The target was YeeA, the methylase subunit of a type II restriction enzyme from Pseudomonas; the sequence used may represent a single domain. The site combined several helices with a group of strands and their adjoining loops.

Target sequence: MNAVEIESAISDLALQSFDAAEFPFTFLAAFGNKDTTLKRLRAGNNNASDVPGGVLLRSNIHIAACEPGTVGETLNVLRASPATTKAKAKFILATDGQTLGSVRKPLKHRNG

Starting design, an 86-residue minibinder: SELVKRFDRLAVKMNKAIQEPEVPLSLNEAMMAFNKVVMSSSSLSEKNKKKFRHEFKVFGMYLLLSKVSKKRKRESLKKIRSILAQ

Co-folded model of the target and the binder:
């Protein structure tokens, strides 16, 4: 996807009703991940997340949709997750649909 | 306004995150705290609180997306500020 398509997809994602089961995949699609990658993650294949409701894309992001008001706690769980470190995720993202928390760790090229 | 003053102080850190590769936990904590302040405010209409919530989520996602240009990220911040100034 080019930059204009990504911006449109993110705006649309933010406008629609929050779907906790689908949000991680819609976000990853907006970043340009292939449909086959997303299909495997949906089926639980190649998703090494150790967090309930989590989706982990290796060398990329550990993302979780969470219960209302628990974004901060969920970010801390994602940061501390052994799966985040093992998969070398650069980003973590948590959201309950109302607020969003995100972290990028550039110094060691690992989330931790 | 107080919301705009608080936003401008936070915007120093948000602009730094646009220019640099790091989005630290401390910035995230500050953004989440500011969101609570806005949503609890009596100085902003419910319509504008809804617009703020939408645009602030968009900006938070843009910070992780390298294909979204720095210019567009800064424009997103300007849009948020405009909402708060109403």
């Amino acid at each position: 996807m080019n930059a204009v398509e990504i911006e449109s997809a993110i705006s649309d994602l933010a406008l629609q009703s929050f779907d906790a089961a689908e949000f991680p995949f819609t976000f990853l699609a907006a970043f340009g991940n292939k449909d086959t990658t997303l299909k495997r993650l949906r089926a639980g294949n190649n998703n090494a997340s150790d967090v309930p409701g989590g989706v982990l894309l290796r060398s990329n992001i550990h993302i979780a949709a969470c219960e209302p008001g628990t974004v901060g706690e969920t970010l801390n769980v994602l940061r501390a997750s052994p799966a985040t470190t093992k998969a070398k995720a650069k980003f973590i993202l948590a959201t309950d649909g109302q607020t969003l928390g995100s972290v990028r760790k550039p110094l060691k090229h690992r989330n931790g | 306004s107080e919301l705009v003053k608080r936003f401008d102080r936070l915007a120093v850190k948000m602009n730094k995150a646009i220019q640099e590769p790091e989005v630290p936990l401390s910035l995230n904590e500050a953004m989440m705290a500011f969101n609570k302040v806005v949503m609890s405010s009596s100085s902003l209409s419910e319509k504008n609180k809804k617009k703020f919530r939408h645009e602030f989520k968009v900006f938070g996602m843009y910070l992780l997306l390298s294909k979204v240009s720095k210019k567009r990220k800064r424009e997103s911040l300007k849009k948020i500020r405009s909402i708060l100034a109403q």

All structures and outcomes were computed rather than measured, with each effect judged by comparing predicted interfaces. Each variant was made from, and compared with, the parent sequence, meaning the best design up to that point.

## Variant 1: L64H

Leu64, in the binder's third helix, rested against the target's strand residues Phe91, Leu93 and Ser102. After L64H, predicted binding deteriorated sharply. The variant could not be placed reliably on the target, perhaps because a polar ring suited this largely hydrophobic patch poorly.

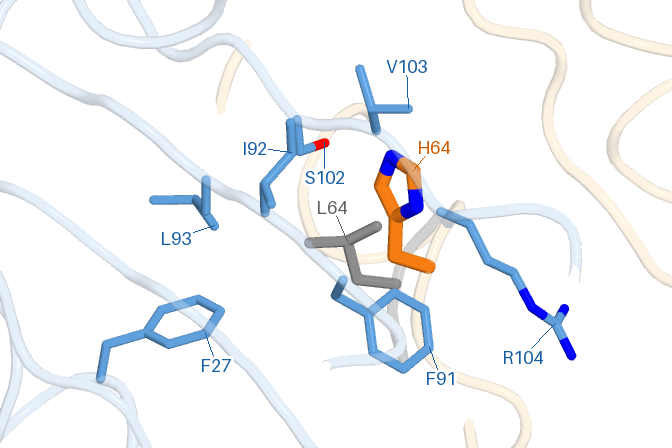
L64H near target Phe91, Leu93 and Ser102, with the old side chain gray, the new one orange and target residues blue. Throughout, dashed lines are the polar contacts of just the one model drawn; the discussion ignores those that don't recur across predictions.

## Variant 2: A17I

Ala17, in the binder's first helix, had no consistent contact with the target. The binder with A17I roughly matched the parent sequence in predicted binding. Isoleucine made no lasting contact either, which probably explained the indifference, and alanine was retained.

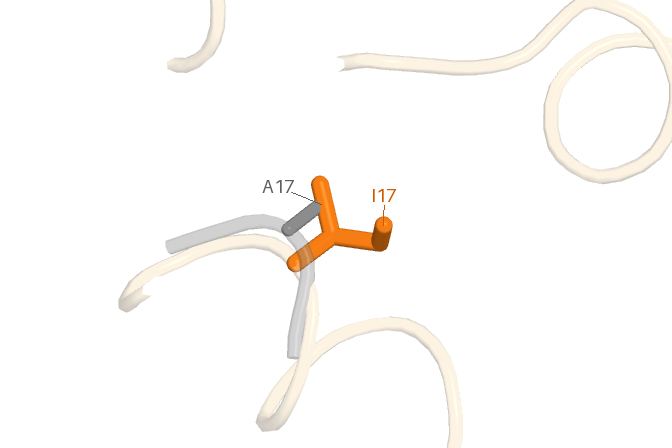
A17I, with no target residue near enough to be shown.

## Variant 3: N28Q

Asn28, in the binder's second helix, touched target Leu75 and Gly101 and hydrogen-bonded to the backbone of Ser102. N28Q was a downgrade to modelled binding, and no dependable complex emerged. Glutamine carries the same amide one carbon farther out, so the backbone bond may have required asparagine's shorter reach.

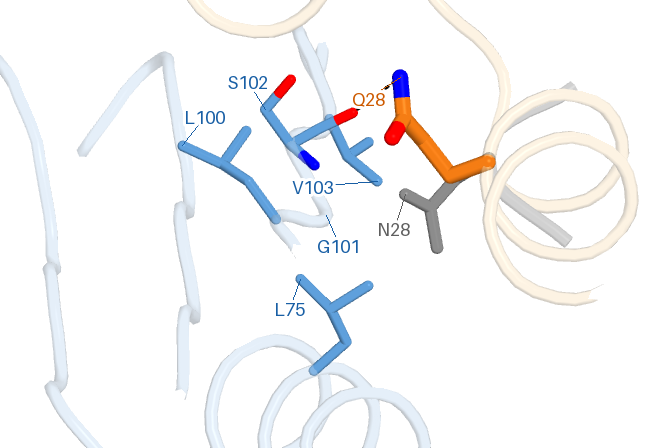
N28Q beside target Leu75, Gly101 and Ser102.

## Variant 4: L64F

This swap put an aromatic ring where binder Leu64 met target Phe91, Leu93 and Ser102. With L64F in place, the binder was expected to bind far worse. Its placement was uncertain, but the result suggested that hydrophobicity could not substitute for leucine's size and shape.

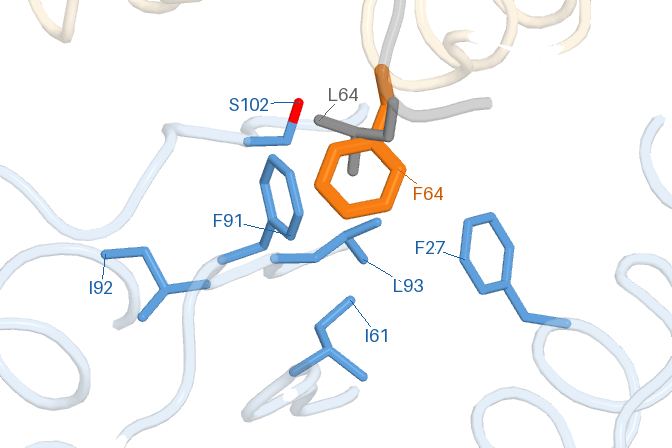
L64F among target Phe27, Phe91, Leu93 and Ser102.

## Variant 5: H54Y/Y62F

In the binder's third helix, His54 lay against target Ser11, Ala14 and Leu15, while binder Tyr62 met target Glu7 and Ile10. Predicted binding improved after H54Y/Y62F, and both swaps were carried forward.

The new tyrosine hydrogen-bonded to the backbone of target Ser11 and still touched Ala14 and Leu15. The phenylalanine kept its predecessor's partners, while binder Leu64 lost contact with target Leu93. The added bond may have helped, but neither swap could be credited separately.

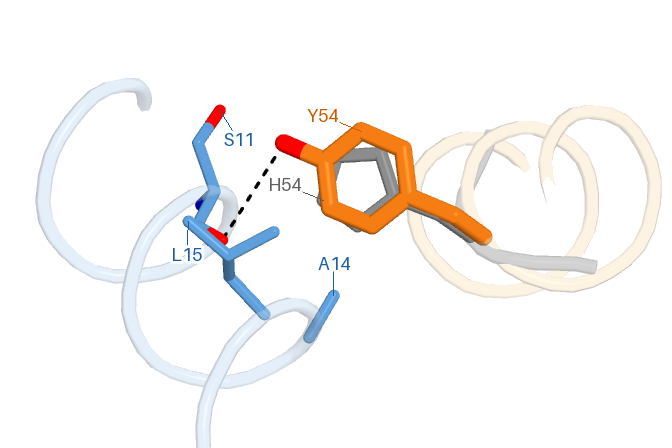
H54Y alongside target Ser11, Ala14 and Leu15.

## Variant 6: Y54L

Binder Tyr54 now bonded to target Ser11 and covered Ala14 and Leu15. The binder with Y54L was predicted to underperform the parent sequence. Leucine preserved the nonpolar contacts but lacked the hydrogen bond, and binder Leu64 regained target Leu93. Tyrosine's hydroxyl or ring therefore seemed to supply something that simple aliphatic packing did not.

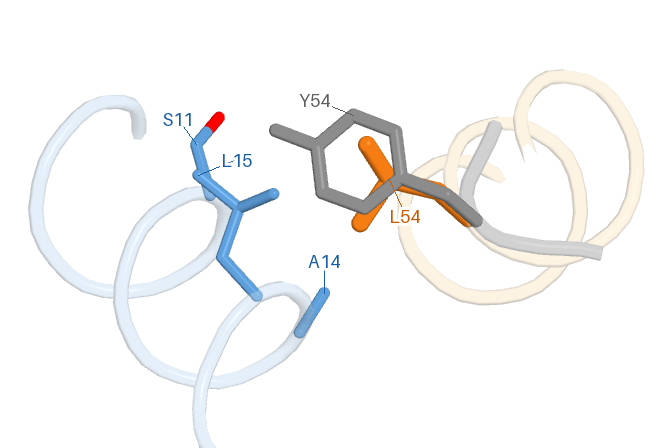
Y54L facing target Ser11, Ala14 and Leu15.

## Variant 7: N35E

Asn35, in the binder's second helix, only grazed the target's loop residue Thr99. N35E was an upgrade to predicted binding and entered the parent sequence. Glutamate pressed against that threonine and hydrogen-bonded to it, probably because its longer side chain brought an acceptor within reach. Binder Met32 also gained contact with target Thr99, and binder Leu64 with target Leu93.

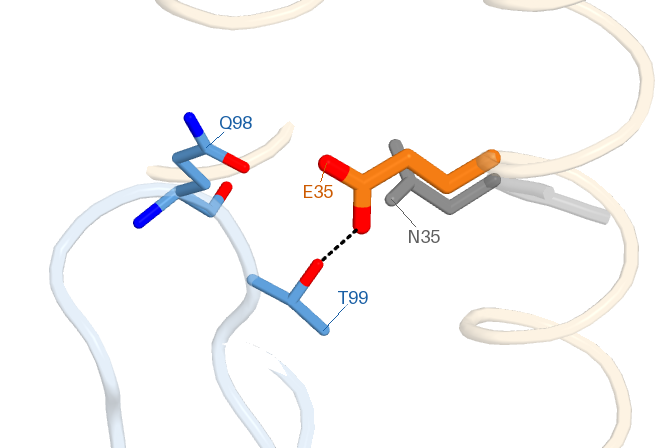
N35E next to target Gln98 and Thr99.

## Variant 8: K57F

Lys57, in the binder's third helix, hydrogen-bonded to the backbone of target Gly97. With K57F in place, the binder was expected to bind better, and the swap was kept.

The ring settled among target Ala14, Thr95, Gly97, Gln98, Thr99 and Leu100. Binder Leu64 and Leu65 both reached target Phe27, although binder Tyr54 lost packing against target Ser11, as did binder Met61 against target Leu100. Filling the space between the target's helix and loop apparently outweighed the lysine's hydrogen bond.

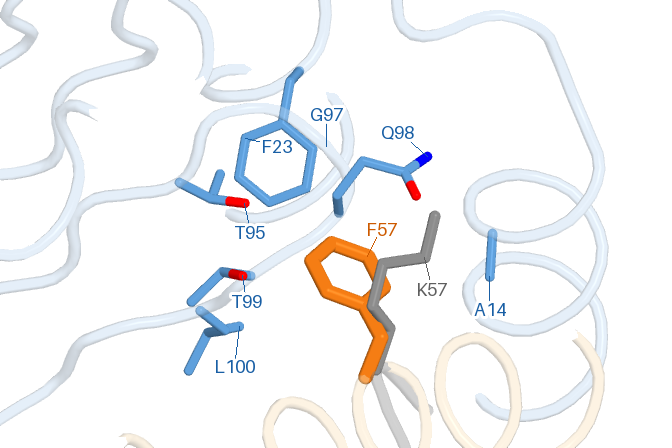
K57F surrounded by target Ala14, Phe23, Thr95 and Gly97 through Leu100.

## Variant 9: R53S

Arg53, in the binder's third helix, leaned on target Gln98. Modelled binding deteriorated greatly after R53S. Serine hydrogen-bonded to the backbone of target Leu100, but the binder as a whole sat differently. The long arginine may have helped maintain the earlier arrangement, and a new bond in a shifted complex seemed poor compensation.

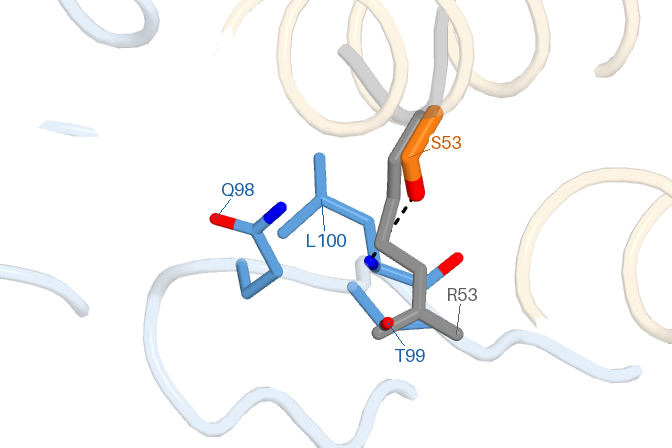
R53S near target Gln98, Thr99 and Leu100, with the old binder superimposed on the new pose.

## Variant 10: G60V

Gly60, in the binder's third helix, made only glancing contact with target Leu100. The binder with G60V fell far short of the parent sequence in predicted binding and had no trustworthy docked position. Glycine's lack of a side chain probably let the helix approach closely, leaving no room for branched valine.

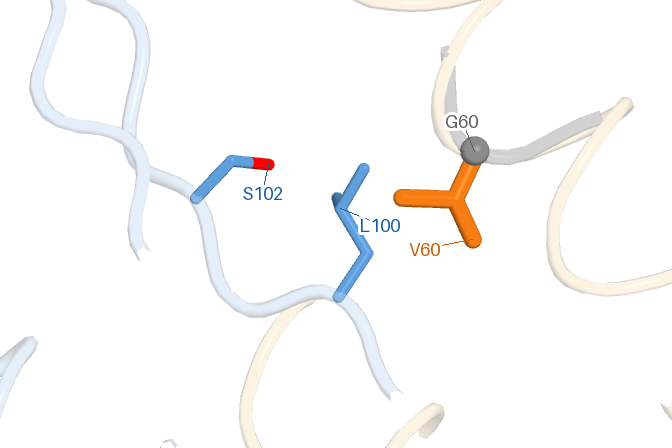
G60V near target Leu100 and Ser102, with the variant overlaid on the earlier design's pose.

## Variant 11: L64Q

Binder Leu64 now contacted target Phe27, Phe91, Leu93 and Ser102. L64Q amounted to a downgrade in computed binding. Glutamine touched and hydrogen-bonded to the serine but gave up the hydrophobic partners, which were likely worth more than the polar bond.

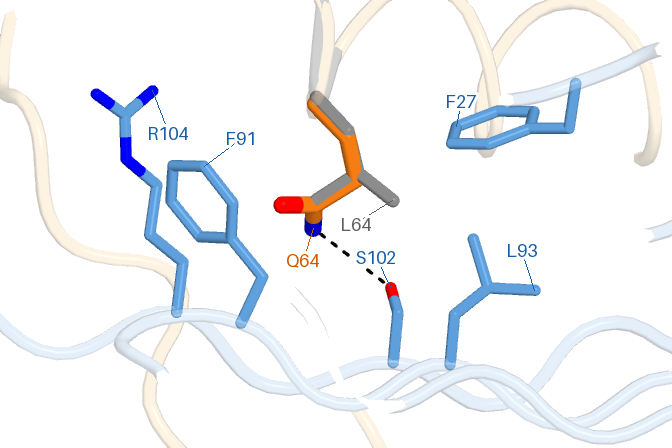
L64Q amid target Phe27, Phe91, Leu93 and Ser102.

## Variant 12: G60M/L64D

Binder Gly60 skimmed target Leu100, and binder Leu64, a helical turn away, met target Phe27, Phe91, Leu93 and Ser102. With G60M/L64D in place, binding was predicted to be far weaker, and the complex could not be modelled with confidence. Crowding by methionine or burial of aspartate's charge could each have been responsible.

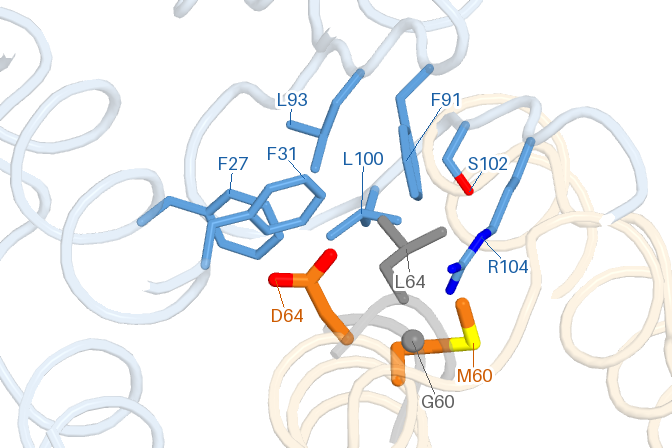
G60M/L64D near target Phe27, Phe91, Leu93 and Leu100, with the variant set onto the earlier design's pose.

## Variant 13: L64F

Phenylalanine again replaced binder Leu64, this time in a parent sequence where the leucine reached target Phe27 as well as Phe91, Leu93 and Ser102. Predicted binding deteriorated steeply after L64F. The ring kept the strand contacts and added target Val103, but neither it nor binder Leu65 touched target Phe27. Its bulk may have wedged this part of the binder away from the target's helix.

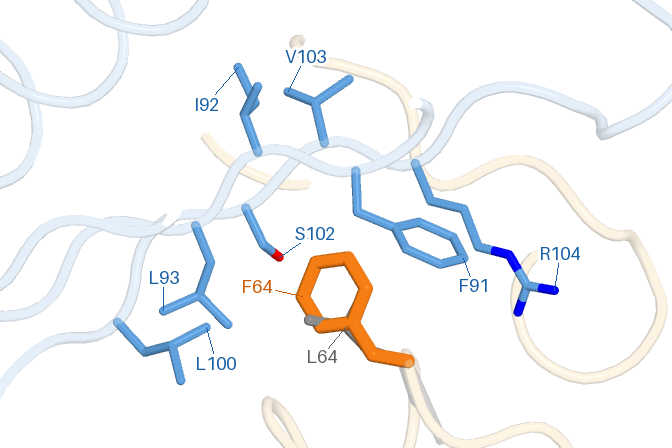
L64F against target Phe91, Leu93, Ser102 and Val103.

## Variant 14: R53S/L64N

These swaps replaced binder Arg53, beside target Gln98, and binder Leu64, beside target Phe27, Phe91, Leu93 and Ser102. The binder with R53S/L64N was predicted to underperform the parent sequence by a wide margin. No reliable arrangement was found. R53S alone had already been very costly, so asparagine's share remained unknown.

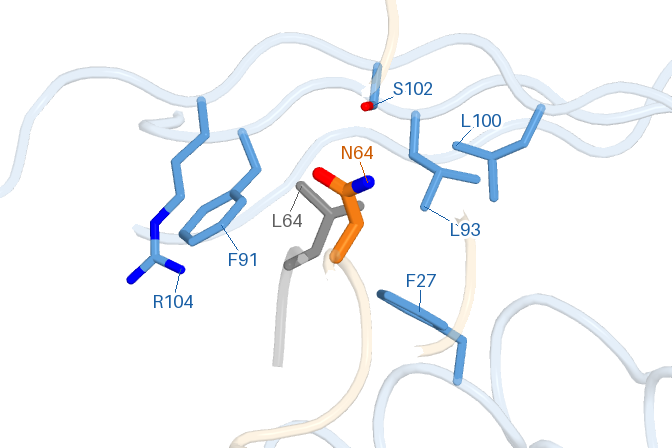
L64N near target Phe27, Phe91, Leu93 and Ser102, with the variant superimposed on the earlier design's pose.

## Variant 15: E35Y

Binder Glu35 lay against target Thr99 and hydrogen-bonded to it. E35Y was a downgrade to expected binding. Tyrosine kept the contact without the bond; binder Met32 also lost target Thr99, and binder Leu64 and Leu65 lost target Phe27. The glutamate's bond may thus have helped seat the wider interface.

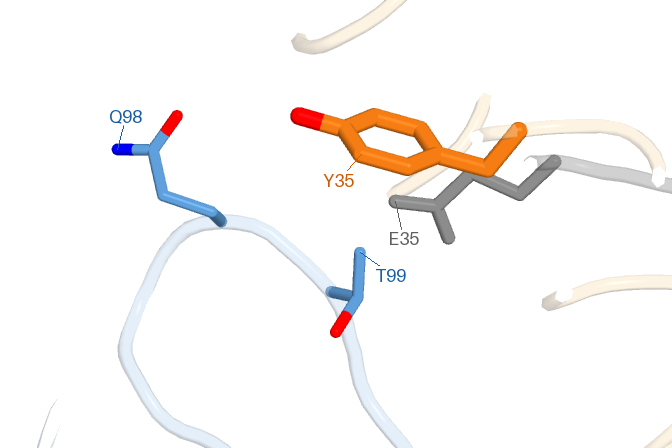
E35Y beside target Gln98 and Thr99.

## Variant 16: N28R

Binder Asn28 touched target Gly101 and Ser102, bonding to the latter's backbone. With N28R in place, the binder was predicted to bind far worse. Arginine still touched and hydrogen-bonded to that serine, but the backbone bond was gone. Binder Leu25 gained target Leu75, while binder Leu65 lost target Phe27. As with glutamine, a longer side chain seemed ill matched to the short gap.

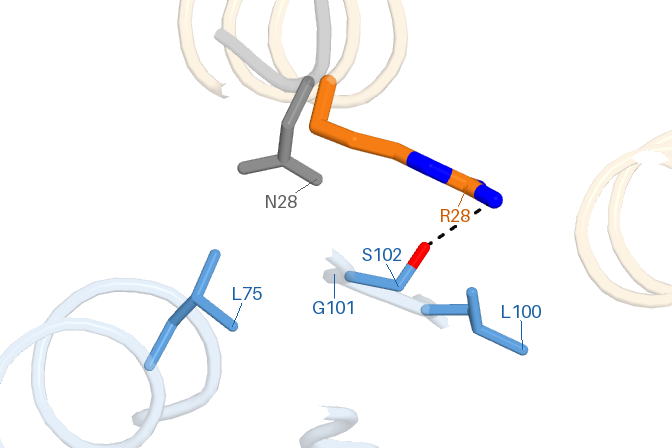
N28R near target Leu75, Gly101 and Ser102.

## Variant 17: R72F

Arg72, in the binder's fourth helix, lay against target Glu7 and formed a salt bridge with it. Computed binding deteriorated severely after R72F, leaving the binder's position uncertain. Phenylalanine offers a carboxylate neither positive charge nor a hydrogen bond donor, so loss of the bridge was a likely cause.

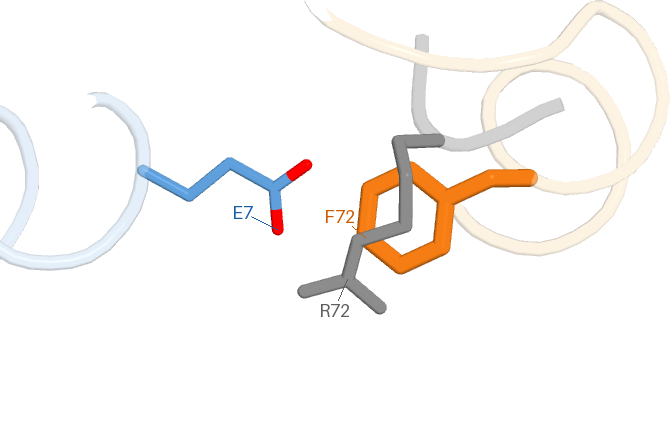
R72F opposite target Glu7, with the variant overlaid on the earlier design's pose.

## Variant 18: R53K/R72Q

Binder Arg53 contacted target Gln98, and binder Arg72 paired with target Glu7. The binder with R53K/R72Q trailed the parent sequence in predicted binding. Lysine touched and hydrogen-bonded to target Gln98, while the new glutamine made a hydrogen bond to target Glu7 in place of the salt bridge. Losing the charge pair was a plausible cost, although the lysine's effect was not isolated.

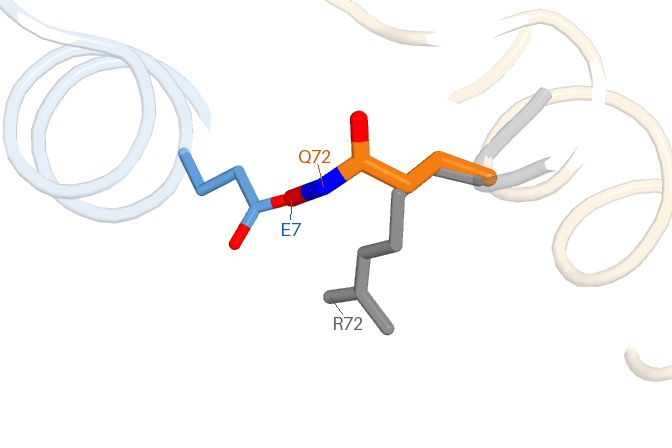
R72Q facing target Glu7.

## Variant 19: L65S

Leu65, in the loop after the binder's third helix, touched target Ile10, Phe27, Ala30 and Phe31. L65S was an upgrade to predicted binding and was kept.

Serine retained only target Phe31. Binder Leu64 gained that same partner but lost target Phe27 and Leu93, and binder Met61 lost target Phe23. These changes, mostly losses, did not explain the improvement.

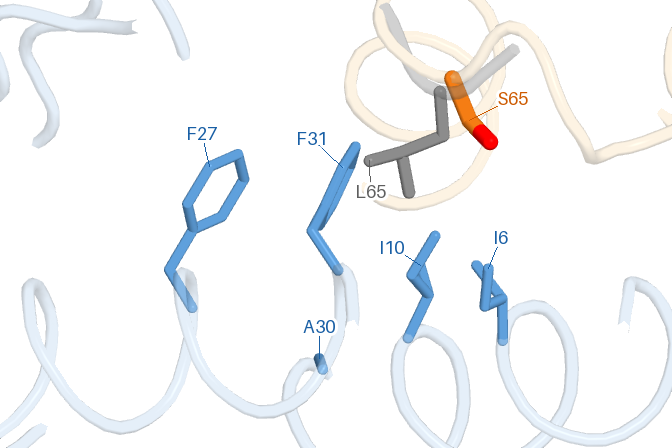
L65S near target Ile6, Ile10, Phe27, Ala30 and Phe31.

## The final design

The best design carried N35E/H54Y/K57F/Y62F/L65S. It was predicted to bind far better than the starting design, and its interface was modelled with confidence.

Final sequence: SELVKRFDRLAVKMNKAIQEPEVPLSLNEAMMAFEKVVMSSSSLSEKNKKKFRYEFFVFGMFLLSSKVSKKRKRESLKKIRSILAQ

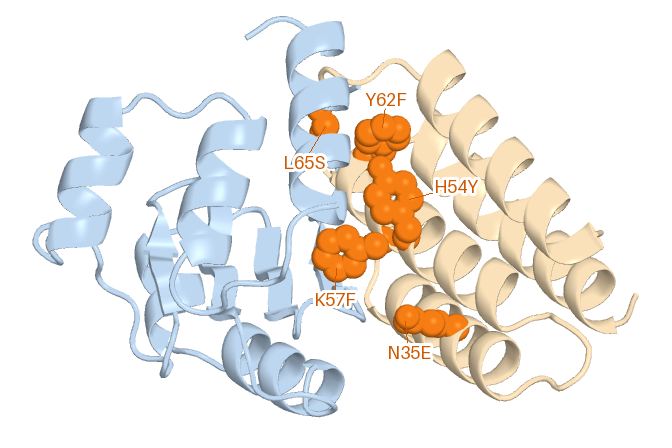
The whole final complex, with the target pale blue, the binder pale orange and side chains that differ from the start as orange spheres.

## What the target wanted

The predictions favored a closely fitted, largely hydrophobic face on the binder's third helix. At binder position 57, phenylalanine filled the space between target Ala14 and the loop around Thr99. At position 54, tyrosine combined packing with a bond to the backbone of target Ser11. Binder Met61 and Phe62 covered target Ile10, though neither position was varied alone. Leucine at binder position 64, beside target Phe91, was preferred to histidine, glutamine and phenylalanine, and position 60 appeared to need glycine's small size. In the adjoining binder loop, serine was favored over leucine at position 65, for reasons that remained unclear.

Around this core, the predictions favored polar side chains of suitable reach and charge: binder Asn28 for the backbone of target Ser102, binder Glu35 for target Thr99, binder Arg53 for target Gln98, and binder Arg72 for target Glu7. The binder changes they argued against were longer side chains at 28, an aromatic ring at 35 or 72, shortening to serine at 53, leucine at 54, added bulk at 60, and polar or aromatic replacements at 64.